# Variants of an antibody Fv against ribosomal protein uL11

The target was large ribosomal subunit protein uL11 from Alphaproteobacteria: MAKKITGYLKLQVPAGSATPSPPIGPALGQRGLNIMEFCKAFNAKTQEMEKGAPVPVVITIFADKTFTFEMKQAPVSYFIKKAAKLKSGSKTPGKSVAGRISAKQVREIAEAKMKDLNADNIDAAMRMVEGSARSMGIEVQG

The starting Fv was: VH: QITLKESGPTLVKPTQTLTLTCTFSGFSLSKPEIAVSWIRQPPGKALEWLASIYHKDYKVYNPSLKSRLTVTKDTSKNQVVLTMTNMDPVDTATYYCARADNMVLDYWGQGTLVTVSS VL: DIQMTQSPSSLSTSVGDRVTITCRASQDMYVYLAWYQQKPGKAPKLLIYDATSLQSGVASRFSGSGSGTDFTFTISSLQPEDVATYFCQQYAYYPLTFGQGTKLEIK

Structure prediction before any mutation:
């Protein structure tokens, strides 16, 4: 018999760097989950990733207070900022250019994110990445 | 060399507020896994965790004492301050600050005995 | 809150004897338990973390074992300087909680 699911918890966790500090520790603690068990398991599974990269996590909670978790790739905005060498996007998109990325970089990001994007092909994925860059005030160059 | 030292009053009257300062050296509160924790030990009794403070001013309190506790930090001075309101004789204890690394208390201050009496 | 119950509460034994202290948790902690030594009038000293890992600079006669809810601390051959109170601490959950301690004396 499958374990009974009692809930879900969504977090964004830095790769290789999960710790019991807020917000991770208190969020898990409020649900009665073993804080150190999650941190150690997540860090082990993300040890090959770029340290500090934001990883969206969905935690499935069972009635016996055990859990599993699934990881998704970092948000498109993270890859766009990294490619443009920015700490954050523009606060006024469309008024001034906060940075620039190339069409080659757009393709690289789209290929890396294909698993998480709901796109039929690479061209559709690239259009999604371009749209995200534009909304952040980042110009795509040709 | 990692060190921590508690300072503050050793005698407090009932209903008064206790303020203790932990001055530390040899590390900083810049890493997310590192905290400064406050722990107390009544004479002849078990240790009780009070609060922890992390980088970015993140804090966790013992729920049984949360309404009475405040912890703050001054990273420029390497200090953490504990404030505990409405002191009572049952709060007589040795108060420690300690470094926590992923919640393991690997370095402790010498402790300071705080007596609460008229 | 996680209750930590130590046994025995006190122990008197001879130099060279093997000493065993147990700690039972009210919930499964896997391995997230530490052992501390506290000599009279002194701050606690970390001996063992993650149930079995020896802290740097700690004598090899100290060891820990167990997982889940039952944990054991062992001194393989008691030395005179080991007279102290020993206690466990869980760090799987908030709030952090401690065992009540085991006072170790030499006959």
């Amino acid at each position: 018999m499958a374990k009974k699911i009692t809930g879900y918890l969504k977090l964004q966790v830095p790769a290789g760097s999960a710790t019991p500090s807020p917000p991770i520790g208190p969020a898990l603690g409020q649900r009665g989950l073993n804080i150190m068990e999650f941190c150690k398991a997540f860090n082990a599974k993300t040890q090959e990733m770029e340290k500090g990269a934001p990883v969206p996590v969905v935690i499935t909670i069972f009635a016996d207070k055990t859990f599993t978790f699934e990881m998704k790739q970092a948000p498109v905005s993270y890859f766009i900022k990294k490619a443009a060498k920015l700490k954050s996007g523009s606060k006024t998109p469309g008024k001034s250019v906060a940075g620039r990325i190339s069409a080659k970089q757009v393709r690289e990001i789209a290929e890396a994110k294909m698993k998480d994007l709901n796109a039929d092909n690479i061209d559709a994925a690239m259009r999604m990445v371009e749209g995200s860059a534009r909304s952040m005030g980042i110009e795509v160059q040709g | 060399q990692i060190t921590l030292k508690e300072s503050g009053p050793t005698l407090v009257k009932p209903t008064q507020t206790l303020t203790l300062t932990c001055t530390f050296s040899g590390f900083s509160l810049s890493k997310p896994e590192i905290a400064v924790s406050w722990i107390r030990q009544p004479p002849g009794k078990a240790l009780e965790w009070l609060a922890s403070i992390y980088h970015k001013d993140y804090k966790v309190y013992n729920p049984s004492l949360k309404s009475r506790l405040t912890v703050t930090k001054d990273t420029s001075k390497n200090q953490v301050v504990l404030t505990m309101t409405n002191m009572d004789p049952v709060d007589t204890a040795t108060y420690y600050c300690a470094r926590a690394d992923n919640m393991v208390l690997d370095y402790w201050g010498q402790g300071t005995l705080v007596t609460v009496s008229s | 809150d996680i209750q930590m119950t130590q046994s025995p509460s006190s122990l008197s034994t001879s130099v060279g004897d093997r000493v065993t202290i147990t700690c039972r948790a009210s919930q499964d902690m896997y391995v997230y338990l530490a052992w501390y030594q506290q000599k009279p009038g002194k701050a606690p000293k970390l001996l063992i973390y993650d149930a079995t890992s020896l802290q740097s600079g700690v004598a090899s006669r100290f060891s820990g074992s167990g997982s889940g809810t039952d944990f054991t601390f062992t001194i393989s051959s008691l030395q005179p300087e080991d007279v102290a109170t020993y206690f466990c601490q869980q760090y799987a959950y908030y709030p952090l909680t401690f065992g009540q301690g085991t006072k170790l004396e030499i006959k």

Numbering is sequential along each chain. Antibody residues carry the prefix VH or VL, and residues without one belong to the target. All structures and binding outcomes were computed, and none was tested by experiment.

The site comprised a proline-rich stretch from Ala18 to Pro26 and a loop from Gly32 to Asn34, which led into a helix bearing Ile35, Met36, Glu37 and Lys40. In the starting model, CDR-H1 met Thr19, CDR-H2 covered Ser21 and Pro22, and CDR-H3 reached Pro20, Ile35 and Met36. VL lay along the loop and helix, where VL Ala92 formed a backbone hydrogen bond with Ile35 and VL Asp50 a salt bridge with Lys40.

1. Scoring VH N102M suggested better binding to the target. In CDR-H3, VH Asn102 had rested against Pro20 and Met36. Methionine kept both contacts and also reached Thr19, although neighbouring VH Met103 lost contact with Ile35. A longer, nonpolar side chain probably suited this largely hydrophobic patch better than a polar amide. The mutant became the running best.

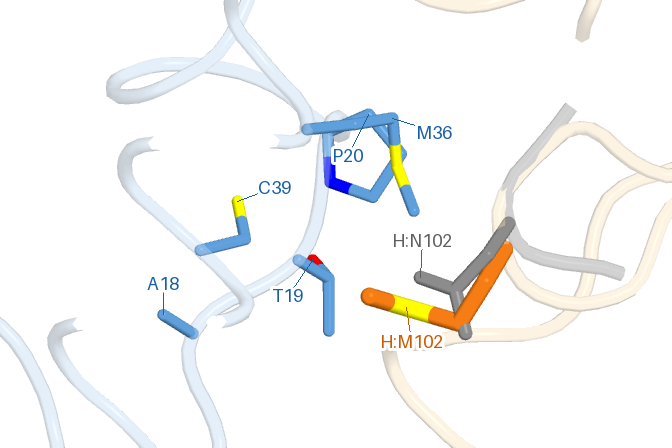
VH N102M is shown with the old side chain in gray, the new one in orange, and target Ala18, Thr19, Pro20, Met36 and Cys39 in blue. Each close-up shows one of several predicted models, with close polar atoms joined by dashes; the text goes by what most predictions agree on, which may be fewer bonds.

2. Predicted binding after VH Y58H with VL M29R was about unchanged. In CDR-H2, VH His58 stayed against Pro22, as the tyrosine had, and added a hydrogen bond to its backbone. In CDR-L1, VL Met29 had only grazed Asn34, whereas arginine hydrogen-bonded to the Gly32 backbone and touched Lys65. The backbone of VL Tyr30 also gained a bond to Asn34. The new polar contacts may only have repaid the cost of displacing water, and neither change was kept.

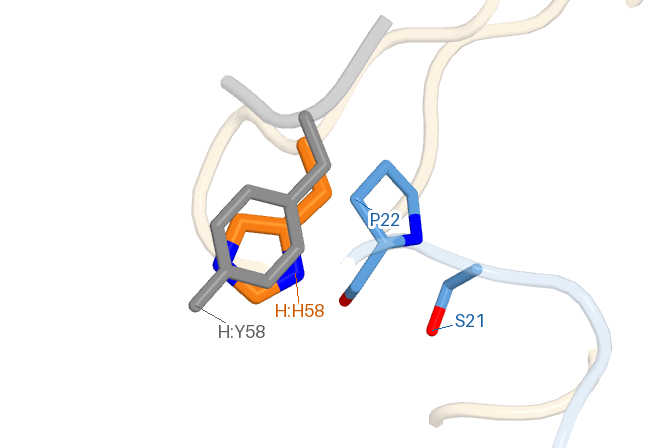
VH Y58H is shown beside target Ser21 and Pro22.

3. The computed binding outcome for VL M29L with VL Y91I, compared with the running best, was a gain. VL Leu29 made a backbone hydrogen bond to Asn34 in place of methionine's marginal contact. In CDR-L3, VL Tyr91 had lain against Met36, which isoleucine scarcely reached, and VH Met103 regained Ile35. The loops may have settled more favorably around the start of the helix, but neither change could be credited alone. Both were carried forward.

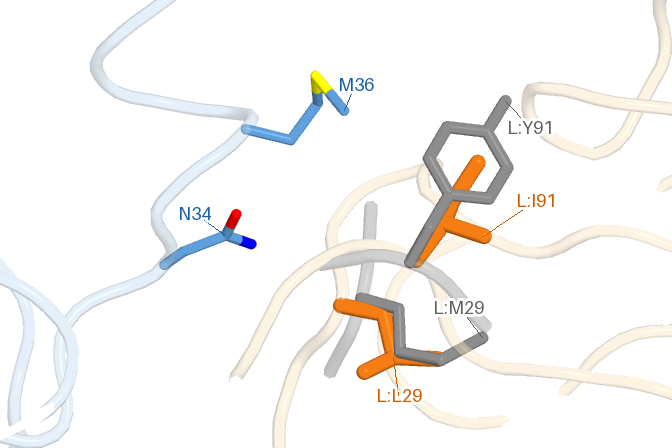
VL M29L and VL Y91I are shown with target Asn34 and Met36.

4. Against the running best, the VL L29H mutant lost on predicted affinity. The hydrogen bond to Asn34 gave way to a glancing contact. Because that bond came from the antibody's backbone, the side chain probably acted indirectly, with leucine positioning CDR-L1 better than the polar histidine ring did. VL Leu29 was retained.

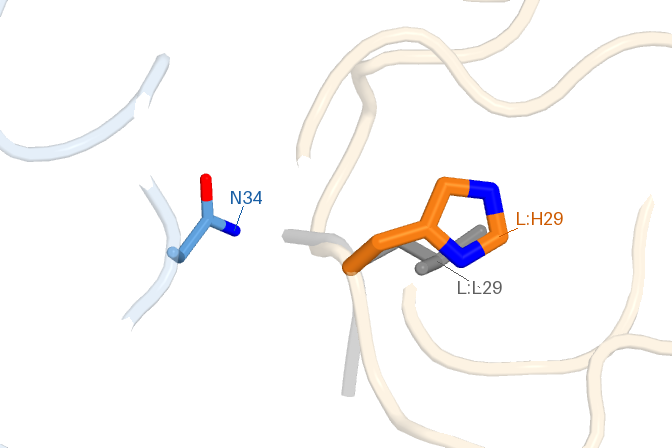
VL L29H is shown next to target Asn34.

5. Scoring VL Y30K pointed to stronger binding. In CDR-L1, VL Tyr30 had only brushed Asn34 and Glu37, while lysine settled against Glu37. A flexible, positively charged side chain plausibly suited this acidic spot on the helix, although no salt bridge was seen. The change joined the running best.

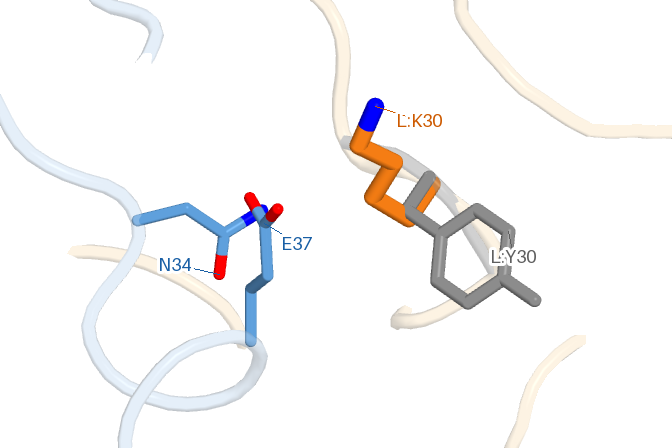
VL Y30K is shown with target Asn34 and Glu37.

6. Binding after VL Y93L was predicted to stay much the same. In CDR-L3, leucine exchanged the tyrosine's contacts with Leu33 and Asn34 for contact with Ile35. Elsewhere, VH Pro32 gained a backbone hydrogen bond to Ser21 and VH Tyr58 reached Ser21 and Pro26, while VH Tyr54 and VH Val60 left Pro22 and VL Tyr94 lost its packing against Pro20. These shifts apparently balanced, and the change was not kept.

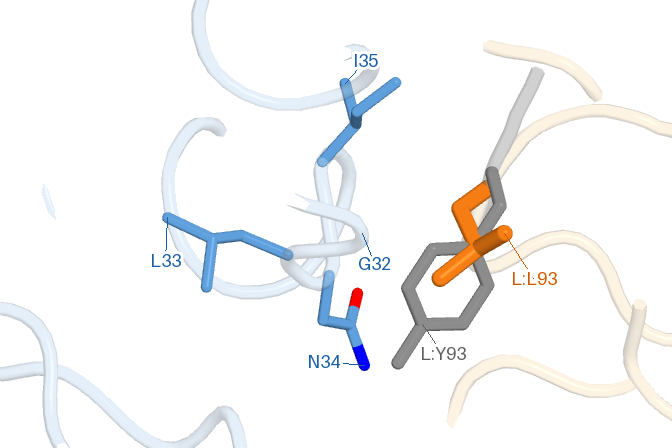
VL Y93L is shown alongside target Gly32, Leu33, Asn34 and Ile35.

7. For VH K59M, the modelled binding outcome against the running best was a wash. Lysine and methionine alike made only marginal contact with Pro22 from this CDR-H2 position, so removing the charge probably mattered little to the interface. The running best stood.

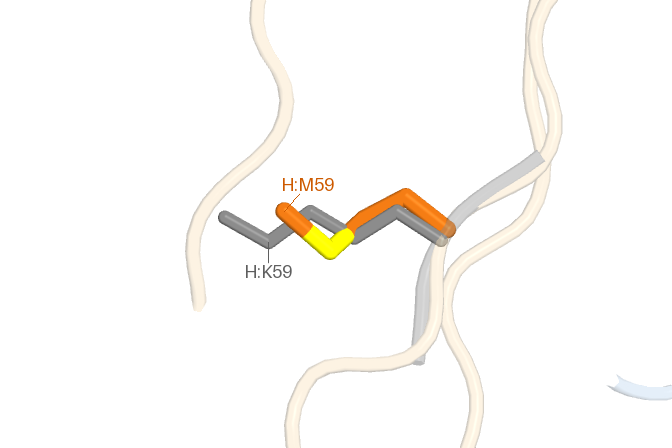
VH K59M is shown, with no target residue close enough to be drawn.

8. The mutant combining VL Y32I and VL Y94D roughly tied the running best on predicted affinity. In CDR-L1, VL Ile32 preserved the tyrosine's contacts with Met36, Glu37 and Lys40. In CDR-L3, VL Tyr94 had hydrogen-bonded to the Pro20 backbone and lain against Pro20, Gly25 and Ile35, whereas aspartate made no lasting contact. VH also shifted: the backbone bond from VH Pro32 moved from Thr19 to Ser21, VH Tyr54 moved from Ser21 and Pro22 to Pro20, and VH Tyr58 reached Pro26. This rearrangement may have offset the lost contacts. Neither change was adopted.

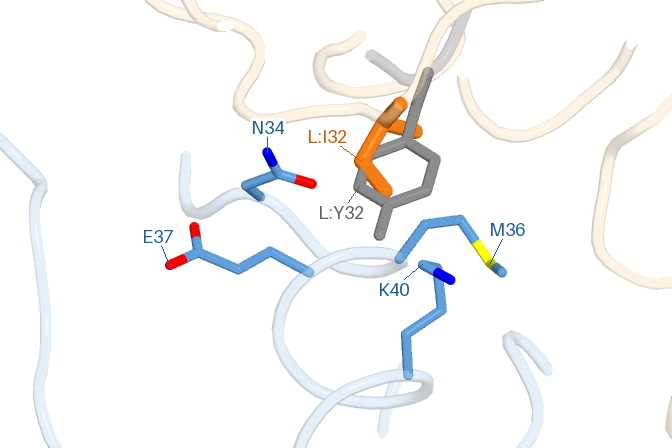
VL Y32I is shown with target Asn34, Met36, Glu37 and Lys40.

9. Scoring VL A92I suggested poorer binding. This CDR-L3 residue kept its backbone bond with Ile35 and added contact with Asn34, while VL Tyr93 lost Asn34 and VL Tyr94 lost Gly25. A bulky, branched side chain may have crowded a spot where the two backbones came close together. VL Ala92 stayed.

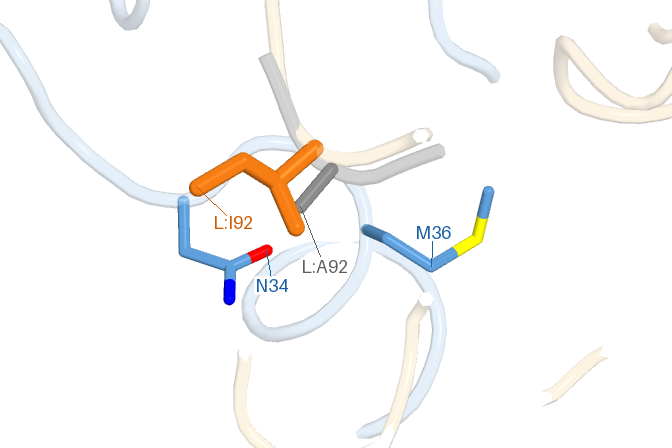
VL A92I is shown near target Asn34 and Met36.

10. Expected binding after VH K59L was essentially unchanged. Leucine, like lysine and methionine, only skimmed Pro22, again suggesting a peripheral position with little use for a hydrophobic side chain. The change was dropped.

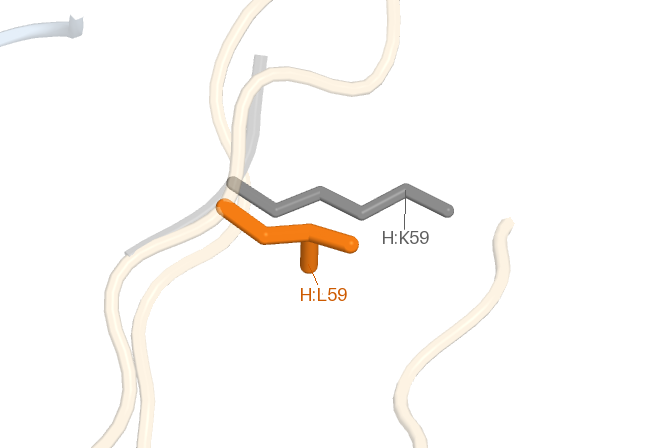
VH K59L is shown without target residues, none being near enough to draw.

11. Relative to the running best, the computed binding outcome for VL Y94A was about even. Alanine gave up the tyrosine's hydrogen bond and packing, keeping only a faint touch on Ile35. VL Ala92 gained a backbone bond with Met36, and VH Met103 lost Ile35. Together with mutant 8, this implied that VL Tyr94 was replaceable despite its extensive contacts. The running best was left as it was.

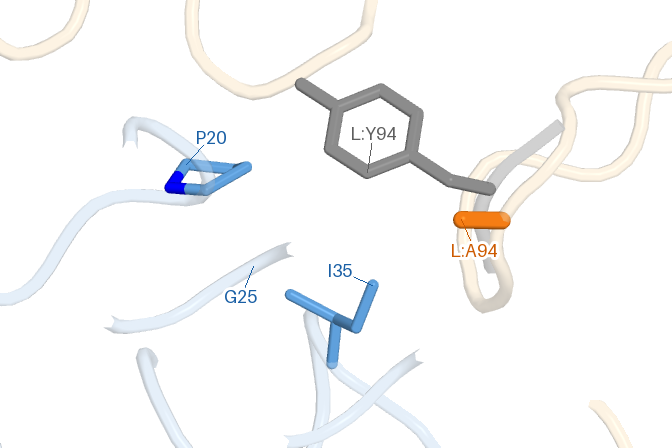
VL Y94A is shown with target Pro20, Gly25 and Ile35.

12. Against the running best, the VH M103L mutant was about level on predicted affinity. Leucine held Pro20 and Met36 from CDR-H3 but lacked methionine's contact with Ile35. A shorter aliphatic side chain seemed to cover this patch adequately, and VH Met103 remained in place.

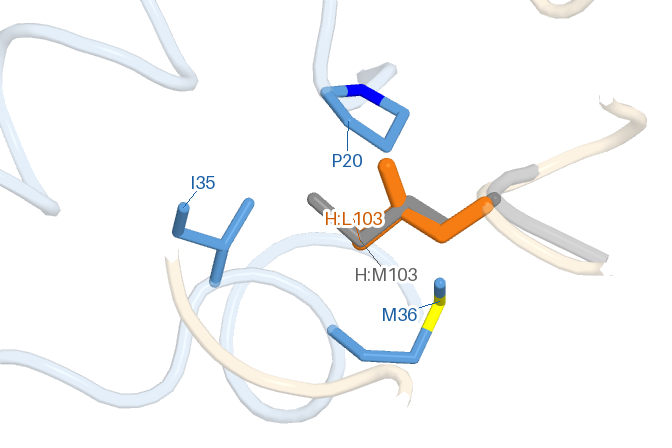
VH M103L is shown beside target Pro20, Ile35 and Met36.

13. Scoring VH E33D with VH K59L suggested little difference in binding. In CDR-H1, VH Glu33 had leaned on Thr19, which the shorter aspartate hardly reached, and VH Leu59 again only grazed Pro22. The glutamate's contact therefore appeared to contribute little. Neither change was carried forward.

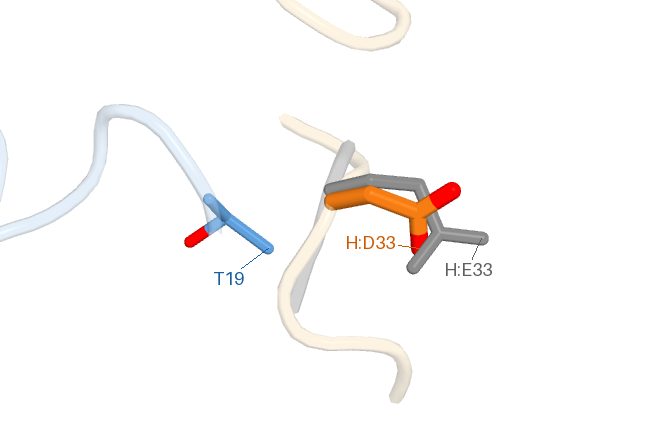
VH E33D is shown next to target Thr19.

14. Predicted binding after VH M103F with VL Y32R was greatly reduced. VH Phe103 retained the contacts with Pro20, Ile35 and Met36. VL Arg32 still met Met36 and Lys40, but it lost Glu37 and placed a positive charge close to that of Lys40. VH Tyr54 also left Pro22. Charge repulsion was a plausible cause, though a poor fit of the rigid phenyl ring could not be excluded. Both changes were discarded.

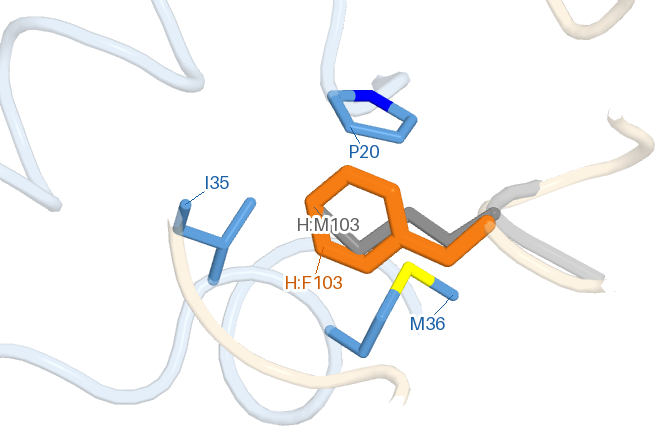
VH M103F is shown with target Pro20, Ile35 and Met36.

15. The modelled binding outcome for VH V60Y, set against the running best, was a loss. In CDR-H2, VH Val60 had sat against Pro22. Tyrosine instead reached Gly25 and Pro26 and hydrogen-bonded to the Pro20 backbone. Packing was lost between VH Tyr54 and Pro22, VH Met103 and Ile35, and VL Tyr94 and Pro20. The large ring may have displaced its neighbours, but similar losses had been tolerated in mutants 6 and 12, so the contacts did not fully explain the result. Valine was retained.

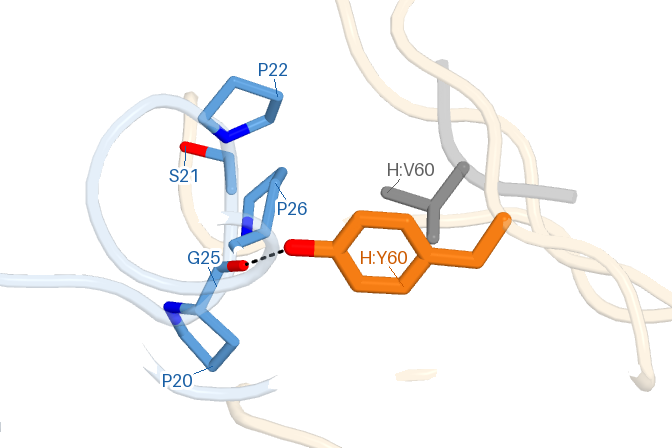
VH V60Y is shown among target Pro20, Ser21, Pro22, Gly25 and Pro26.

16. The mutant combining VH K59G and VL D50I lost to the running best on predicted affinity. VH Gly59 remained at the fringe of Pro22. In CDR-L2, VL Ile50 gave up the aspartate's salt bridge with Lys40 and found no stable partner. VH Tyr54 gained Pro20, and VH Met103 lost Ile35. The missing salt bridge was the likelier cause, since VH position 59 had tolerated other changes, although glycine could also have loosened CDR-H2. Neither change was kept.

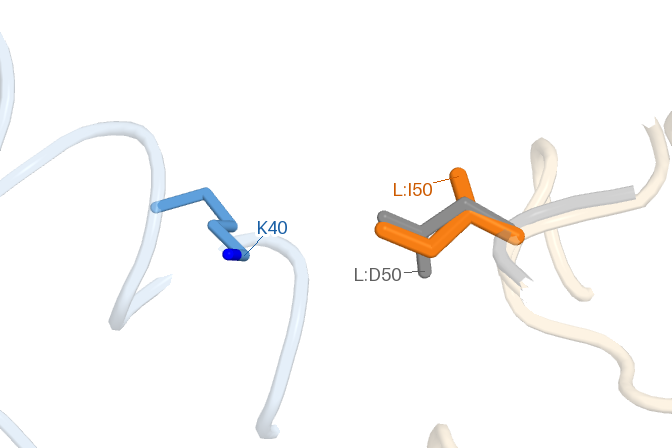
VL D50I is shown with target Lys40.

The best design overall was mutant 5, which carried VH N102M, VL M29L, VL Y30K and VL Y91I. It was predicted to bind far better than the starting Fv, with moderate confidence in the modelled interface.

Its sequence was: VH: QITLKESGPTLVKPTQTLTLTCTFSGFSLSKPEIAVSWIRQPPGKALEWLASIYHKDYKVYNPSLKSRLTVTKDTSKNQVVLTMTNMDPVDTATYYCARADMMVLDYWGQGTLVTVSS VL: DIQMTQSPSSLSTSVGDRVTITCRASQDLKVYLAWYQQKPGKAPKLLIYDATSLQSGVASRFSGSGSGTDFTFTISSLQPEDVATYFCQQIAYYPLTFGQGTKLEIK

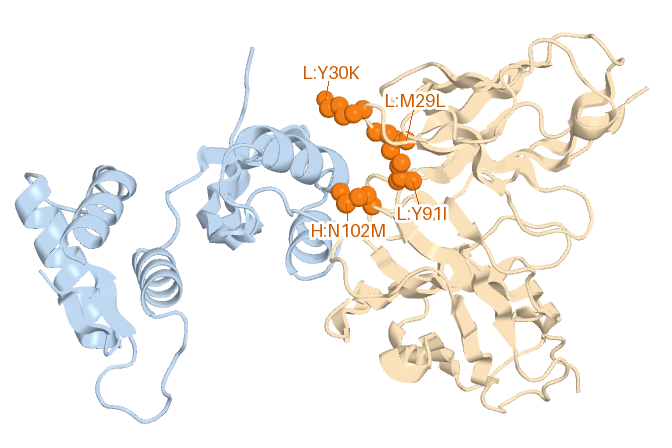
The whole final complex is shown with the target in pale blue, the Fv in pale orange, and the side chains that differ from the start as orange spheres.

Taken together, the predictions favored flexible, nonpolar side chains over Pro20 and Met36, with methionine at VH 102 and methionine or leucine at VH 103. Along the helix they favored complementary charges, with VL Lys30 by Glu37 and, probably, VL Asp50 by Lys40, plus an uncharged residue at VL 32. Near Asn34 and Ile35 they favored backbone hydrogen bonds from VL Leu29, introduced alongside VL Ile91, and from a small VL Ala92. Compact VH Val60 suited Pro22, while VH 59, VL 93 and VL 94 each tolerated substitution without benefit. The predictions argued against histidine at VL 29, added bulk at VL 92 or VH 60 and, on the less certain evidence of paired changes, placing a positive charge beside Lys40 or removing its acidic partner.